# Varying an antibody Fv against ribosomal protein L20

The target is bacterial 50S ribosomal protein L20: MRVLAYTALPSQAVIKAGQYAYRDRRQKKRQFRQLWIARINAAARQNGISYSKFINGLKKASVEIDRKILADIAVFDKIAFTALVEKAKAALA

The starting Fv, numbered sequentially along each chain, is: VH: QVQLVQSGAEVKKPGSSVKVSCKASGGGSGRNLISWVRQAPGQGLEYLGWIILVIGYAKYNEKFKGRVTITADKSTSTAYMELSSLRSEDTAVYYCARPSGDDDEGYFSLAYWGQGTMVTVSS VL: DVVMTQSPLSLPVTLGQPASISCRSSQSLLSWDGNNKLYWFQQRPGQSPRRLIYKASNRDSGVPDRFSGSGSGTDFTLKISRVEAEDVGVYYCMQGIQLPVTFGQGTKLEIK

Predicted structure:
Amino acid sequence: MRVLAYTALPSQAVIKAGQYAYRDRRQKKRQFRQLWIARINAAARQNGISYSKFINGLKKASVEIDRKILADIAVFDKIAFTALVEKAKAALA
Amino acid sequence: QVQLVQSGAEVKKPGSSVKVSCKASGGGSGRNLISWVRQAPGQGLEYLGWIILVIGYAKYNEKFKGRVTITADKSTSTAYMELSSLRSEDTAVYYCARPSGDDDEGYFSLAYWGQGTMVTVSS
Amino acid sequence: DVVMTQSPLSLPVTLGQPASISCRSSQSLLSWDGNNKLYWFQQRPGQSPRRLIYKASNRDSGVPDRFSGSGSGTDFTLKISRVEAEDVGVYYCMQGIQLPVTFGQGTKLEIK
Repeated sequence: MRVLAYTALPSQAVIKAGQYAYRDRRQKKRQFRQLWIARINAAARQNGISYSKFINGLKKASVEIDRKILADIAVFDKIAFTALVEKAKAALA
Repeated sequence: QVQLVQSGAEVKKPGSSVKVSCKASGGGSGRNLISWVRQAPGQGLEYLGWIILVIGYAKYNEKFKGRVTITADKSTSTAYMELSSLRSEDTAVYYCARPSGDDDEGYFSLAYWGQGTMVTVSS
Repeated sequence: DVVMTQSPLSLPVTLGQPASISCRSSQSLLSWDGNNKLYWFQQRPGQSPRRLIYKASNRDSGVPDRFSGSGSGTDFTLKISRVEAEDVGVYYCMQGIQLPVTFGQGTKLEIK
């Protein structure tokens, strides 16, 4: 991500500010997803499975839970996360 | 549209059990996360526990562990809360609640609530 | 358990005047993702609770802009800039950072 200082004069400063606000929202979305994936992968690795296999296993098991919720579970309820990993592993077997 | 519909009011005797249902419909994956909260008459809100409906994993408030059981029927998207060894102090409105499924809201946000189920325990 | 303490517990307010409710937690509610896991609910007489504010300061859809939430860490505030008759009810704060989820005692807002 690169956020450059705006140097535009009054009208262009307004236009540039609008463009930066849009870009910042897009970058924030991508950064949050990367953070979620990193947290999920770390927790999956602690349970003996890669992120990709974990997500694929949950898909095969028809477990529909958003990545952000999975990341929260990984941080706040490790027993629940282990139960999800076991479900994923069973579906991959 | 998101909807949580609970079973009807119940009158129970001390020492018995009650099982309240909560059918979730509409709204994405947030329907898989059901929490249970109760409210005694004139009192505040008290958390009982939650379930990941699609896998049947439940976790309880330790205050109620041993008396509360939360289960699910995945085929009907229904969660159940059973409270055993009922006492008069268990007289309350029992609510189910769920997150919206929006990525910004968090794990236990309780965005949508059922209509409540009155459970009266009297001899 | 995280203890949530609201003040005041009873809040009589004149119509059109501001109202302010404090909520204090026994532990920080700042989560790993940089968000305060603090939520505000309104319960009108005879109704289920309704979420007003999520993550300390974000209004839910359909919540009037006279409601605002602020605070961080352990100290949070719900403000109503101009109280209307429909605002009568009990207001609860709730922490969503740690199991069990816990609520404040509630603040009963009444029109005097």

Every structure and binding outcome described here is a computational prediction, not a measurement.

## 1. L:W32Y

With L:W32Y in the light chain, predicted binding comes out far weaker than for the starting design, which remains the running best. L:W32, in CDR-L1, lies against target residues L35, W36, R39, A71 and V75 and forms a hydrogen bond with target D72. With tyrosine there, the binder cannot be placed reliably. Tyrosine is also aromatic and can donate a hydrogen bond, so the site probably depends on the breadth of tryptophan's indole ring and the position of its NH.

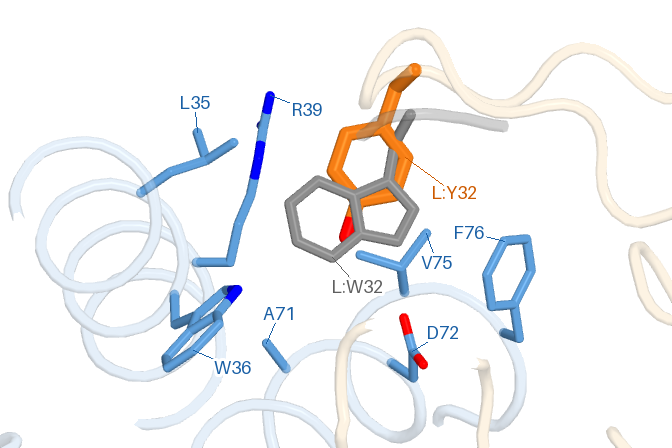
L:W32Y is laid onto the earlier pose, with the old side chain gray, the new one orange and target L35, W36, R39, A71, D72, V75 and F76 blue. Here and below, any dashes link polar atoms that lie close in one sampled model; the text counts only contacts that most of the models share.

## 2. H:S29T/L:I97Y

Introducing H:S29T/L:I97Y is predicted to leave binding about the same. In heavy-chain CDR-H1, threonine keeps the serine's contact with target E64 and also reaches I65. In CDR-L3, tyrosine only grazes target F76, as isoleucine does. Elsewhere, H:W50 meets target D77, and L:K55 no longer sits near the like charge of target K68. These small adjustments bring no clear benefit, and neither change is kept.

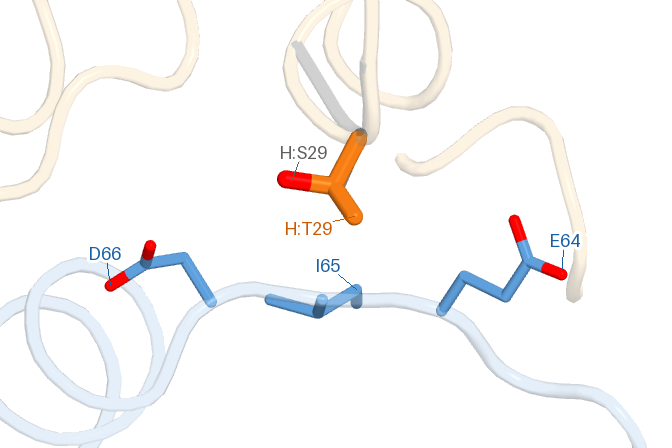
H:S29T is shown with target E64, I65 and D66.

## 3. H:L33I/H:D103P/L:W32S

H:L33I/H:D103P/L:W32S, when placed in the running best, shifts predicted binding unfavorably and is set aside. Beforehand, H:L33 in CDR-H1 touches target I69, while H:D103 in CDR-H3 touches target W36 and makes a backbone hydrogen bond to K68. The variant gives no dependable model of the new contacts. Serine is much too small to cover the surface under L:W32, a plausible cause, though the changes are not tested separately.

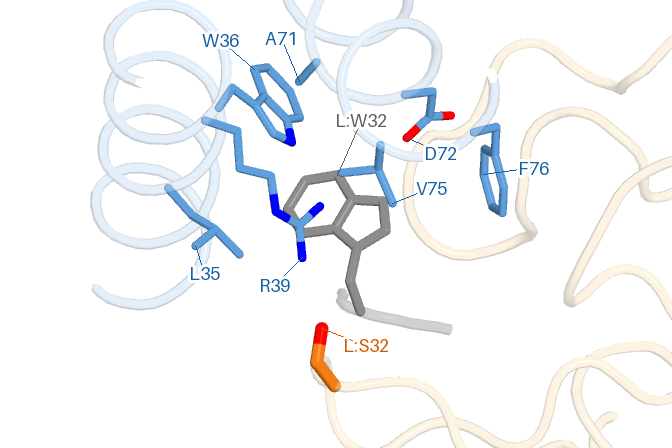
L:W32S is shown with target L35, W36, R39, A71, D72, V75 and F76.

## 4. H:S29Q/H:D103P/L:W32S

Carrying H:S29Q/H:D103P/L:W32S, the binder forms a predicted interaction far weaker than that of the running best, which stands. The light-chain tryptophan is again missing, and a longer glutamine replaces the serine beside target E64. The drop is larger than in variant 3, but with no trustworthy placement for either, contacts cannot explain the difference.

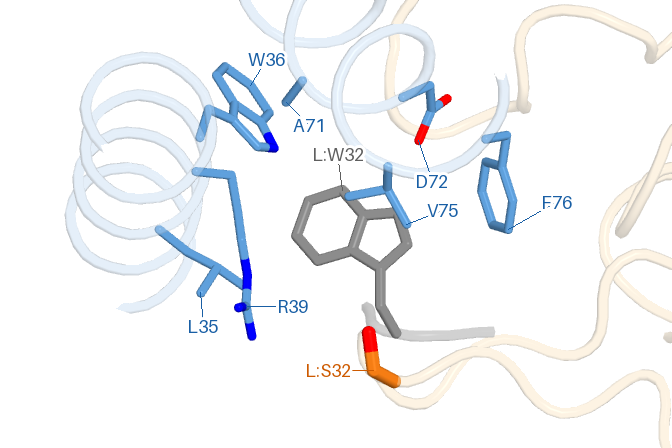
L:W32S is overlaid on the earlier pose beside target L35, W36, R39, D72 and V75.

## 5. H:S29N/H:D103W/L:S31M

With H:S29N/H:D103W/L:S31M, computed binding comes out weaker than for the running best, so nothing carries forward. Originally H:S29 touches target E64, H:D103 lies near the similarly charged target D66, and L:S31 in CDR-L1 brushes target F76. The variant's position on the target is uncertain. Tryptophan removes the negative charge, but its bulk, or either accompanying change, may cost more than that gains.

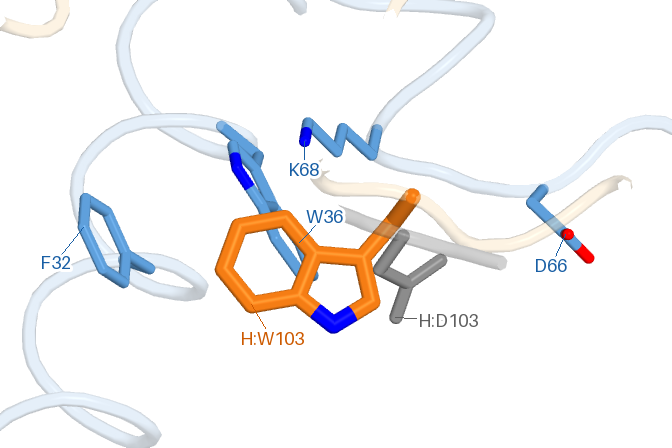
H:D103W is overlaid on the earlier pose with target F32, W36, D66 and K68.

## 6. H:L33F/H:G101D/H:D103P

Introducing H:L33F/H:G101D/H:D103P is predicted to raise binding, and this variant becomes the running best. Where leucine reaches only target I69, H:F33 spreads over I65, I69 and I73, a hydrophobic patch suited to a broad nonpolar ring. H:P103 gives up the contact with target W36 and the backbone hydrogen bond, but rests against target D66, K68 and I69 without placing one acid beside another.

H:D101, in CDR-H3, only skims target D66, as glycine does. H:S29 loses its contact with target E64, and L:K55 is no longer close to target K68. Wider packing and less repulsion are reasonable explanations, but the gain belongs to the changes as a set.

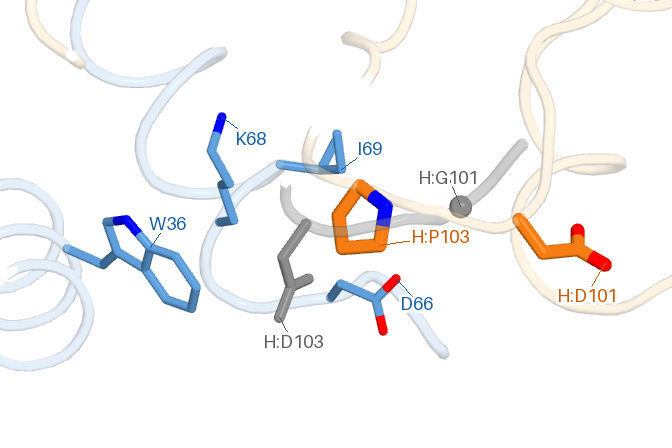
H:D103P and H:G101D are shown with target W36, D66, K68 and I69.

## 7. H:V54F/H:P103Q/L:W32F

H:V54F/H:P103Q/L:W32F, when placed in the running best, shifts predicted binding sharply for the worse and is dropped. It enlarges the CDR-H2 valine that touches target V63, replaces the proline lying on target D66, K68 and I69, and removes the indole NH that bonds to target D72. No reliable complex emerges, and any of these changes could contribute.

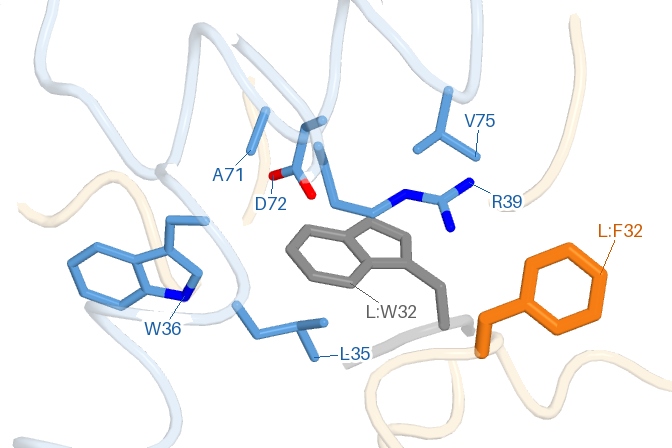
L:W32F is laid onto the earlier pose with target L35, W36, R39, A71, D72 and V75.

## 8. L:Q98D

Carrying L:Q98D, the binder forms a predicted interaction that roughly matches that of the running best. Neither glutamine nor aspartate at this CDR-L3 position makes a consistent contact with the target, which probably explains the tolerance. Contacts of H:P103 with target K68 and of L:W32 with target V75 lapse without evident cost. The change is not kept.

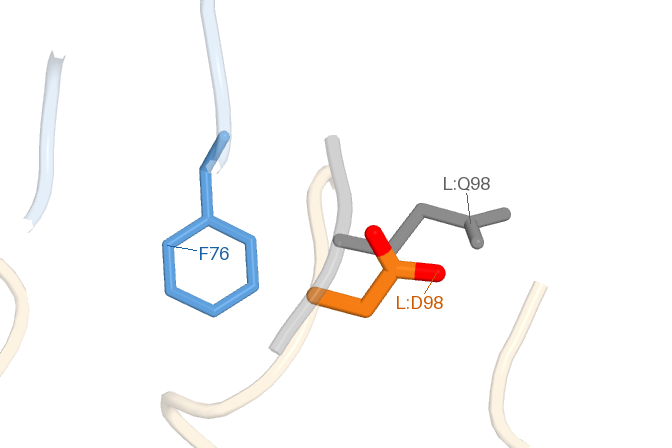
L:Q98D is shown with target F76.

## 9. H:Y57V/L:W32M

With H:Y57V/L:W32M, modelled binding comes out far weaker than for the running best, which is retained. H:Y57, in CDR-H2, hydrogen-bonds to target D77 and lies along I79, A80 and A83. Valine lacks its reach and hydroxyl, while methionine lacks the flat ring and NH of L:W32. The variant has no credible placement, perhaps because two separate anchors are disturbed at once.

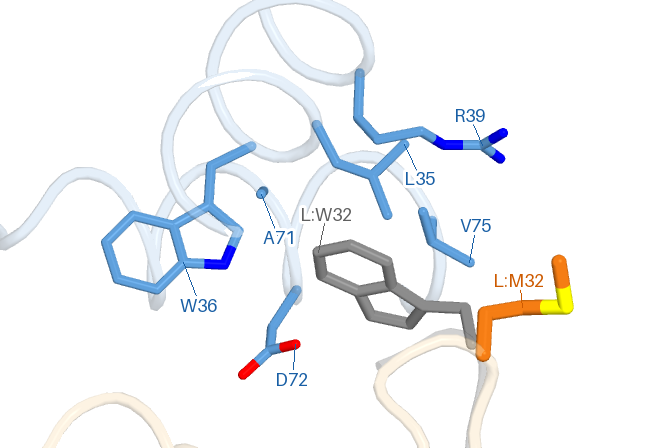
L:W32M is overlaid on the earlier pose with target L35, W36, R39, A71, D72 and V75.

## 10. H:F33M/H:Y107H/H:F108W

Introducing H:F33M/H:Y107H/H:F108W is expected to lower binding greatly, and the running best stays. There, H:F33 covers target I65, I69 and I73. In CDR-H3, H:Y107 touches target I69, D72, I73 and F76, while H:F108 has no persistent contact. The new arrangement cannot be modelled with confidence. Flexible methionine and polar histidine may suit this largely hydrophobic surface poorly, or the larger tryptophan may distort the loop.

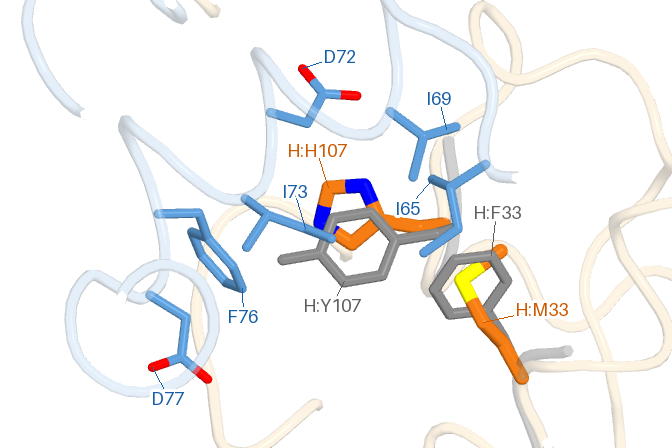
H:Y107H and H:F33M are laid onto the earlier pose with target I65, I69, D72, I73, F76 and D77.

## 11. H:V54I/H:K59Y

H:V54I/H:K59Y, when placed in the running best, shifts predicted binding favorably, and both CDR-H2 changes carry forward. Isoleucine keeps valine's contact with target V63 and extends to I65, a modest enlargement against nonpolar partners. Tyrosine surrenders the lysine's salt bridge with target D77 and only grazes that residue.

Target D77 finds other partners, however: H:W50 packs against it and donates a hydrogen bond, and L:L99 also touches it. Hydrogen bonds from H:S29 to target D66 and from H:N32 to the backbone of target E64 disappear. The new contacts apparently outweigh the losses, though neither change can be credited alone.

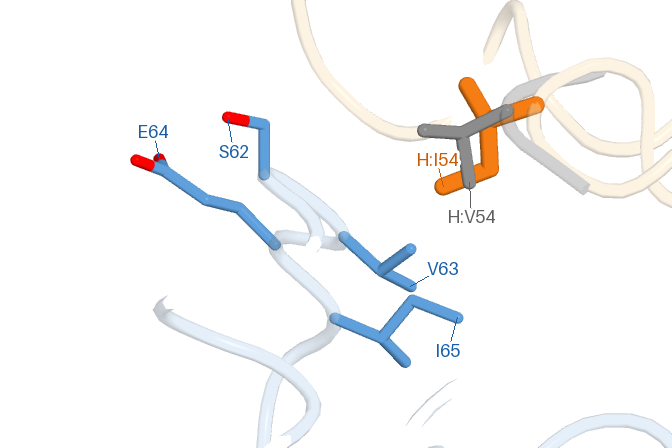
H:V54I is shown with target S62, V63, E64 and I65.

## 12. H:Y59L/H:F108L

Carrying H:Y59L/H:F108L, the binder forms a predicted interaction weaker than that of the running best, and neither change stays. H:F108 now rests on target F76 in the running best, and leucine loses this aromatic pairing. H:L59 skims target D77 as tyrosine does, but H:W50 loses its hold on D77 and H:Y57 stops packing against it. The hydrogen bonds of H:S29 and H:N32 return and H:F33 regains target I73, seemingly too little to offset the losses around F76 and D77.

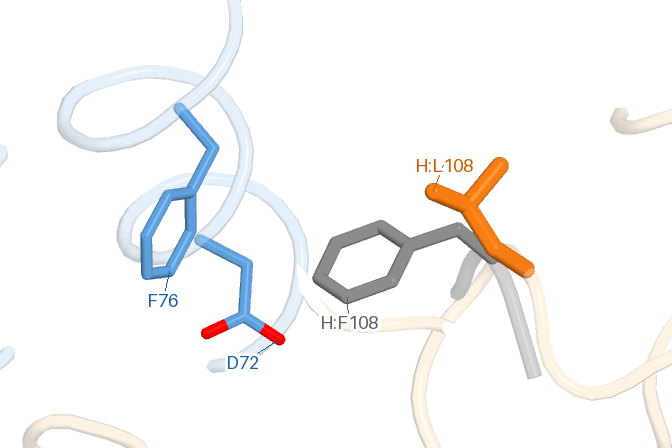
H:F108L is shown with target D72 and F76.

## 13. L:W32F/L:D33M

With L:W32F/L:D33M, predicted binding comes out weaker than for the running best, so the pair is discarded. Phenylalanine keeps target R39 and V75 but loses L35, W36, A71 and the hydrogen bond to D72. Next to it, L:D33 forms a salt bridge with target K68 while lying near the like charge of D72. Methionine trades both for packing on target F32, L35 and W36. That nonpolar contact appears not to replace what the indole and salt bridge provide.

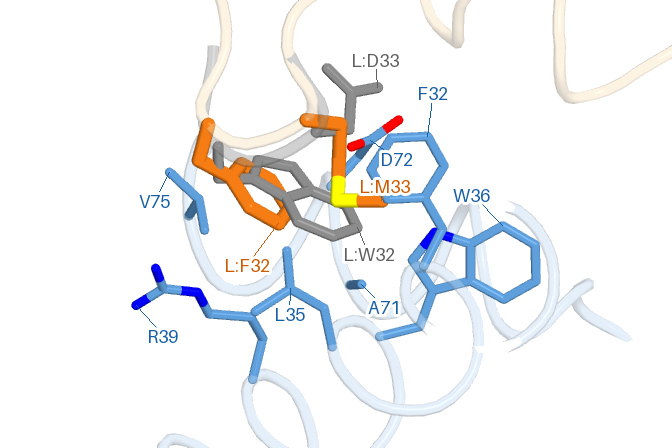
L:W32F and L:D33M are shown with target F32, L35, W36, R39, A71, D72 and V75.

## 14. L:V101Y

Introducing L:V101Y is predicted to lower binding steeply, so valine stays. L:V101, in CDR-L3, sits against target F76. With tyrosine, the binder adopts a different pose, in which the new ring merely brushes target D77 and I79. The likely reading is that the space beside F76 fits a small nonpolar side chain and cannot take a long, polar-tipped aromatic one.

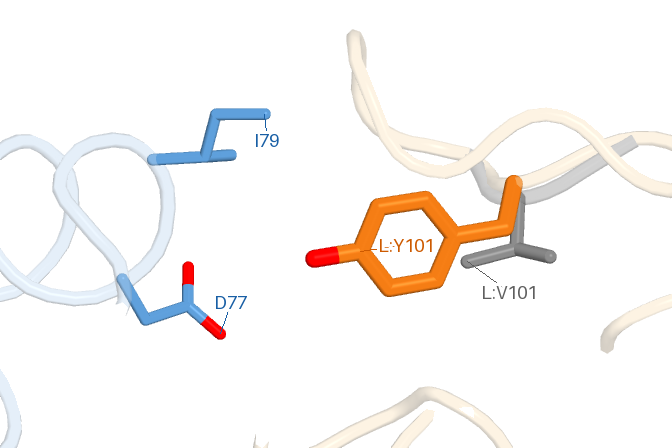
L:V101Y is shown with target D77 and I79, the old binder laid onto the new pose.

## 15. H:Y107P

H:Y107P, when placed in the running best, shifts computed binding favorably and is carried forward. Tyrosine at this stage touches target I69 and I73, whereas proline lies against D72. L:D33 also gains packing on target K68. This single change accounts for the improvement, although the contacts do not fully explain it. Proline restricts the backbone and may hold CDR-H3 in a shape that fits the target helix.

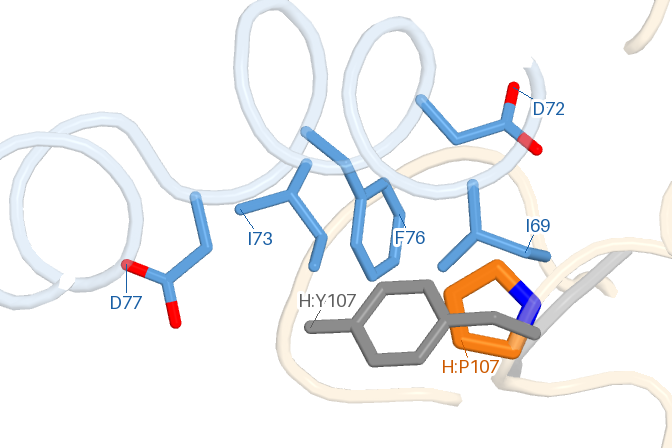
H:Y107P is shown with target I69, D72, I73, F76 and D77.

## 16. H:Y57F/H:Y59F/H:P103T

Carrying H:Y57F/H:Y59F/H:P103T, the binder forms a modelled interaction weaker than that of the running best, which stands. Without a hydroxyl, H:F57 cannot hydrogen-bond to target D77 and keeps only A83. H:F59 settles on target I79, A80 and A83, while H:T103 retains target D66 and I69 but loses K68.

Elsewhere, H:W50 gains target A80, H:I52 gains target L84, and L:L99 forms a backbone hydrogen bond with target F76. In exchange, H:I54, H:I55 and L:W32 lose packing on target I65, A83 and D72, respectively. The missing hydroxyl bond or a looser CDR-H3 may tip the balance.

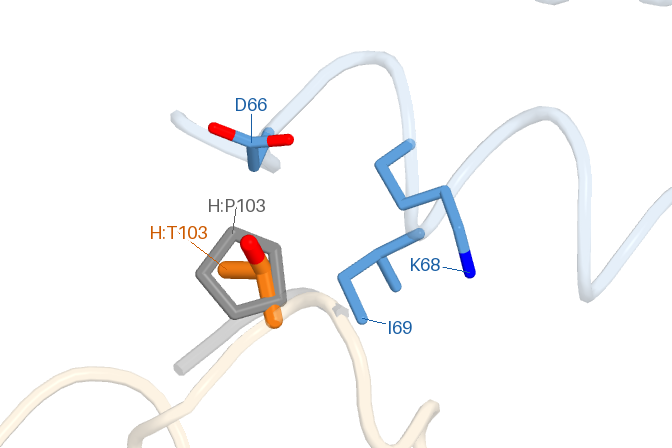
H:P103T is shown with target D66, K68 and I69.

## 17. H:W50R/H:I52L/L:Q98F

With H:W50R/H:I52L/L:Q98F, predicted binding comes out far weaker than for the running best, and the changes are not adopted. In CDR-H2, arginine forms a salt bridge with target D77 in place of tryptophan's hydrogen bond and its packing on I73 and D77. H:L52 reaches target L84, where isoleucine only grazes I65, I73 and A80, and L:F98 gains target F76.

H:F33 picks up target I73 and H:D104 pairs with target K68, yet H:Y57 loses target D77 and H:I54 loses target I65. As in variant 11, aromatic hydrogen-bond donors seem to serve D77 better than a salt bridge does, though neither variant isolates that effect.

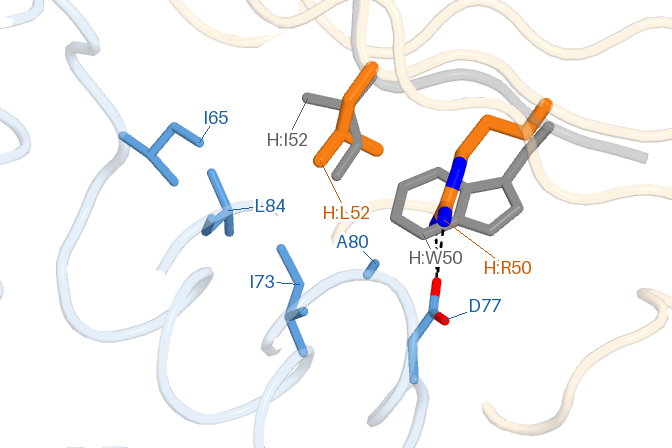
H:W50R and H:I52L are shown with target I65, I73, D77, A80 and L84.

## What the target wants from a binder

The overall best is variant 15, which carries H:L33F/H:V54I/H:K59Y/H:G101D/H:D103P/H:Y107P. It is predicted to bind far better than the starting design, through a confidently modelled interface.

Its sequence is: VH: QVQLVQSGAEVKKPGSSVKVSCKASGGGSGRNFISWVRQAPGQGLEYLGWIILIIGYAYYNEKFKGRVTITADKSTSTAYMELSSLRSEDTAVYYCARPSDDPDEGPFSLAYWGQGTMVTVSS VL: DVVMTQSPLSLPVTLGQPASISCRSSQSLLSWDGNNKLYWFQQRPGQSPRRLIYKASNRDSGVPDRFSGSGSGTDFTLKISRVEAEDVGVYYCMQGIQLPVTFGQGTKLEIK

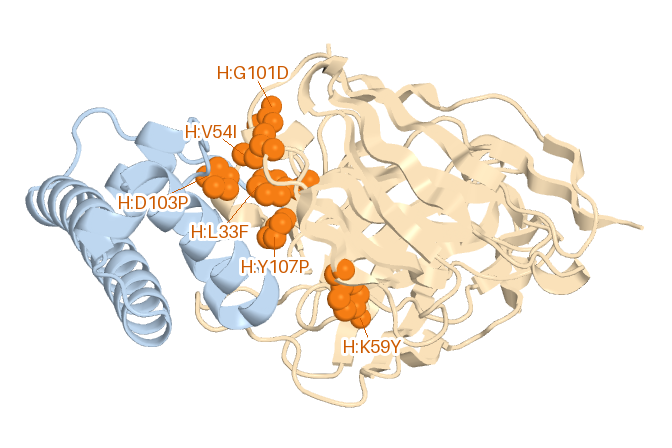
The whole final complex shows the target in pale blue and the binder in pale orange, with side chains that differ from the start as orange spheres.

The predictions favor tryptophan at L:32, spanning target L35, W36, R39, A71 and V75 and hydrogen-bonding to D72, with L:D33 beside it pairing with target K68. Along the target's hydrophobic surface they favor nonpolar side chains: H:F33 on I65 and I69, H:I54 on V63 and I65, and H:I55 on V63, A83 and L84. Target D77 is best served by the aromatic donors H:W50 and H:Y57, supported by L:L99, and target F76 by the ring of H:F108. In CDR-H3, proline is favored at H:107 and, on less direct evidence, at H:103.

The predictions argue against replacing L:W32, since every variant that does so fares worse, and against a bulky tyrosine at L:101. From combined changes, they also caution against removing the hydroxyl of H:Y57, shrinking H:F108 or trading H:W50 for a charged residue. Added contacts alone do not ensure stronger predicted binding, especially when they come at the expense of these anchors.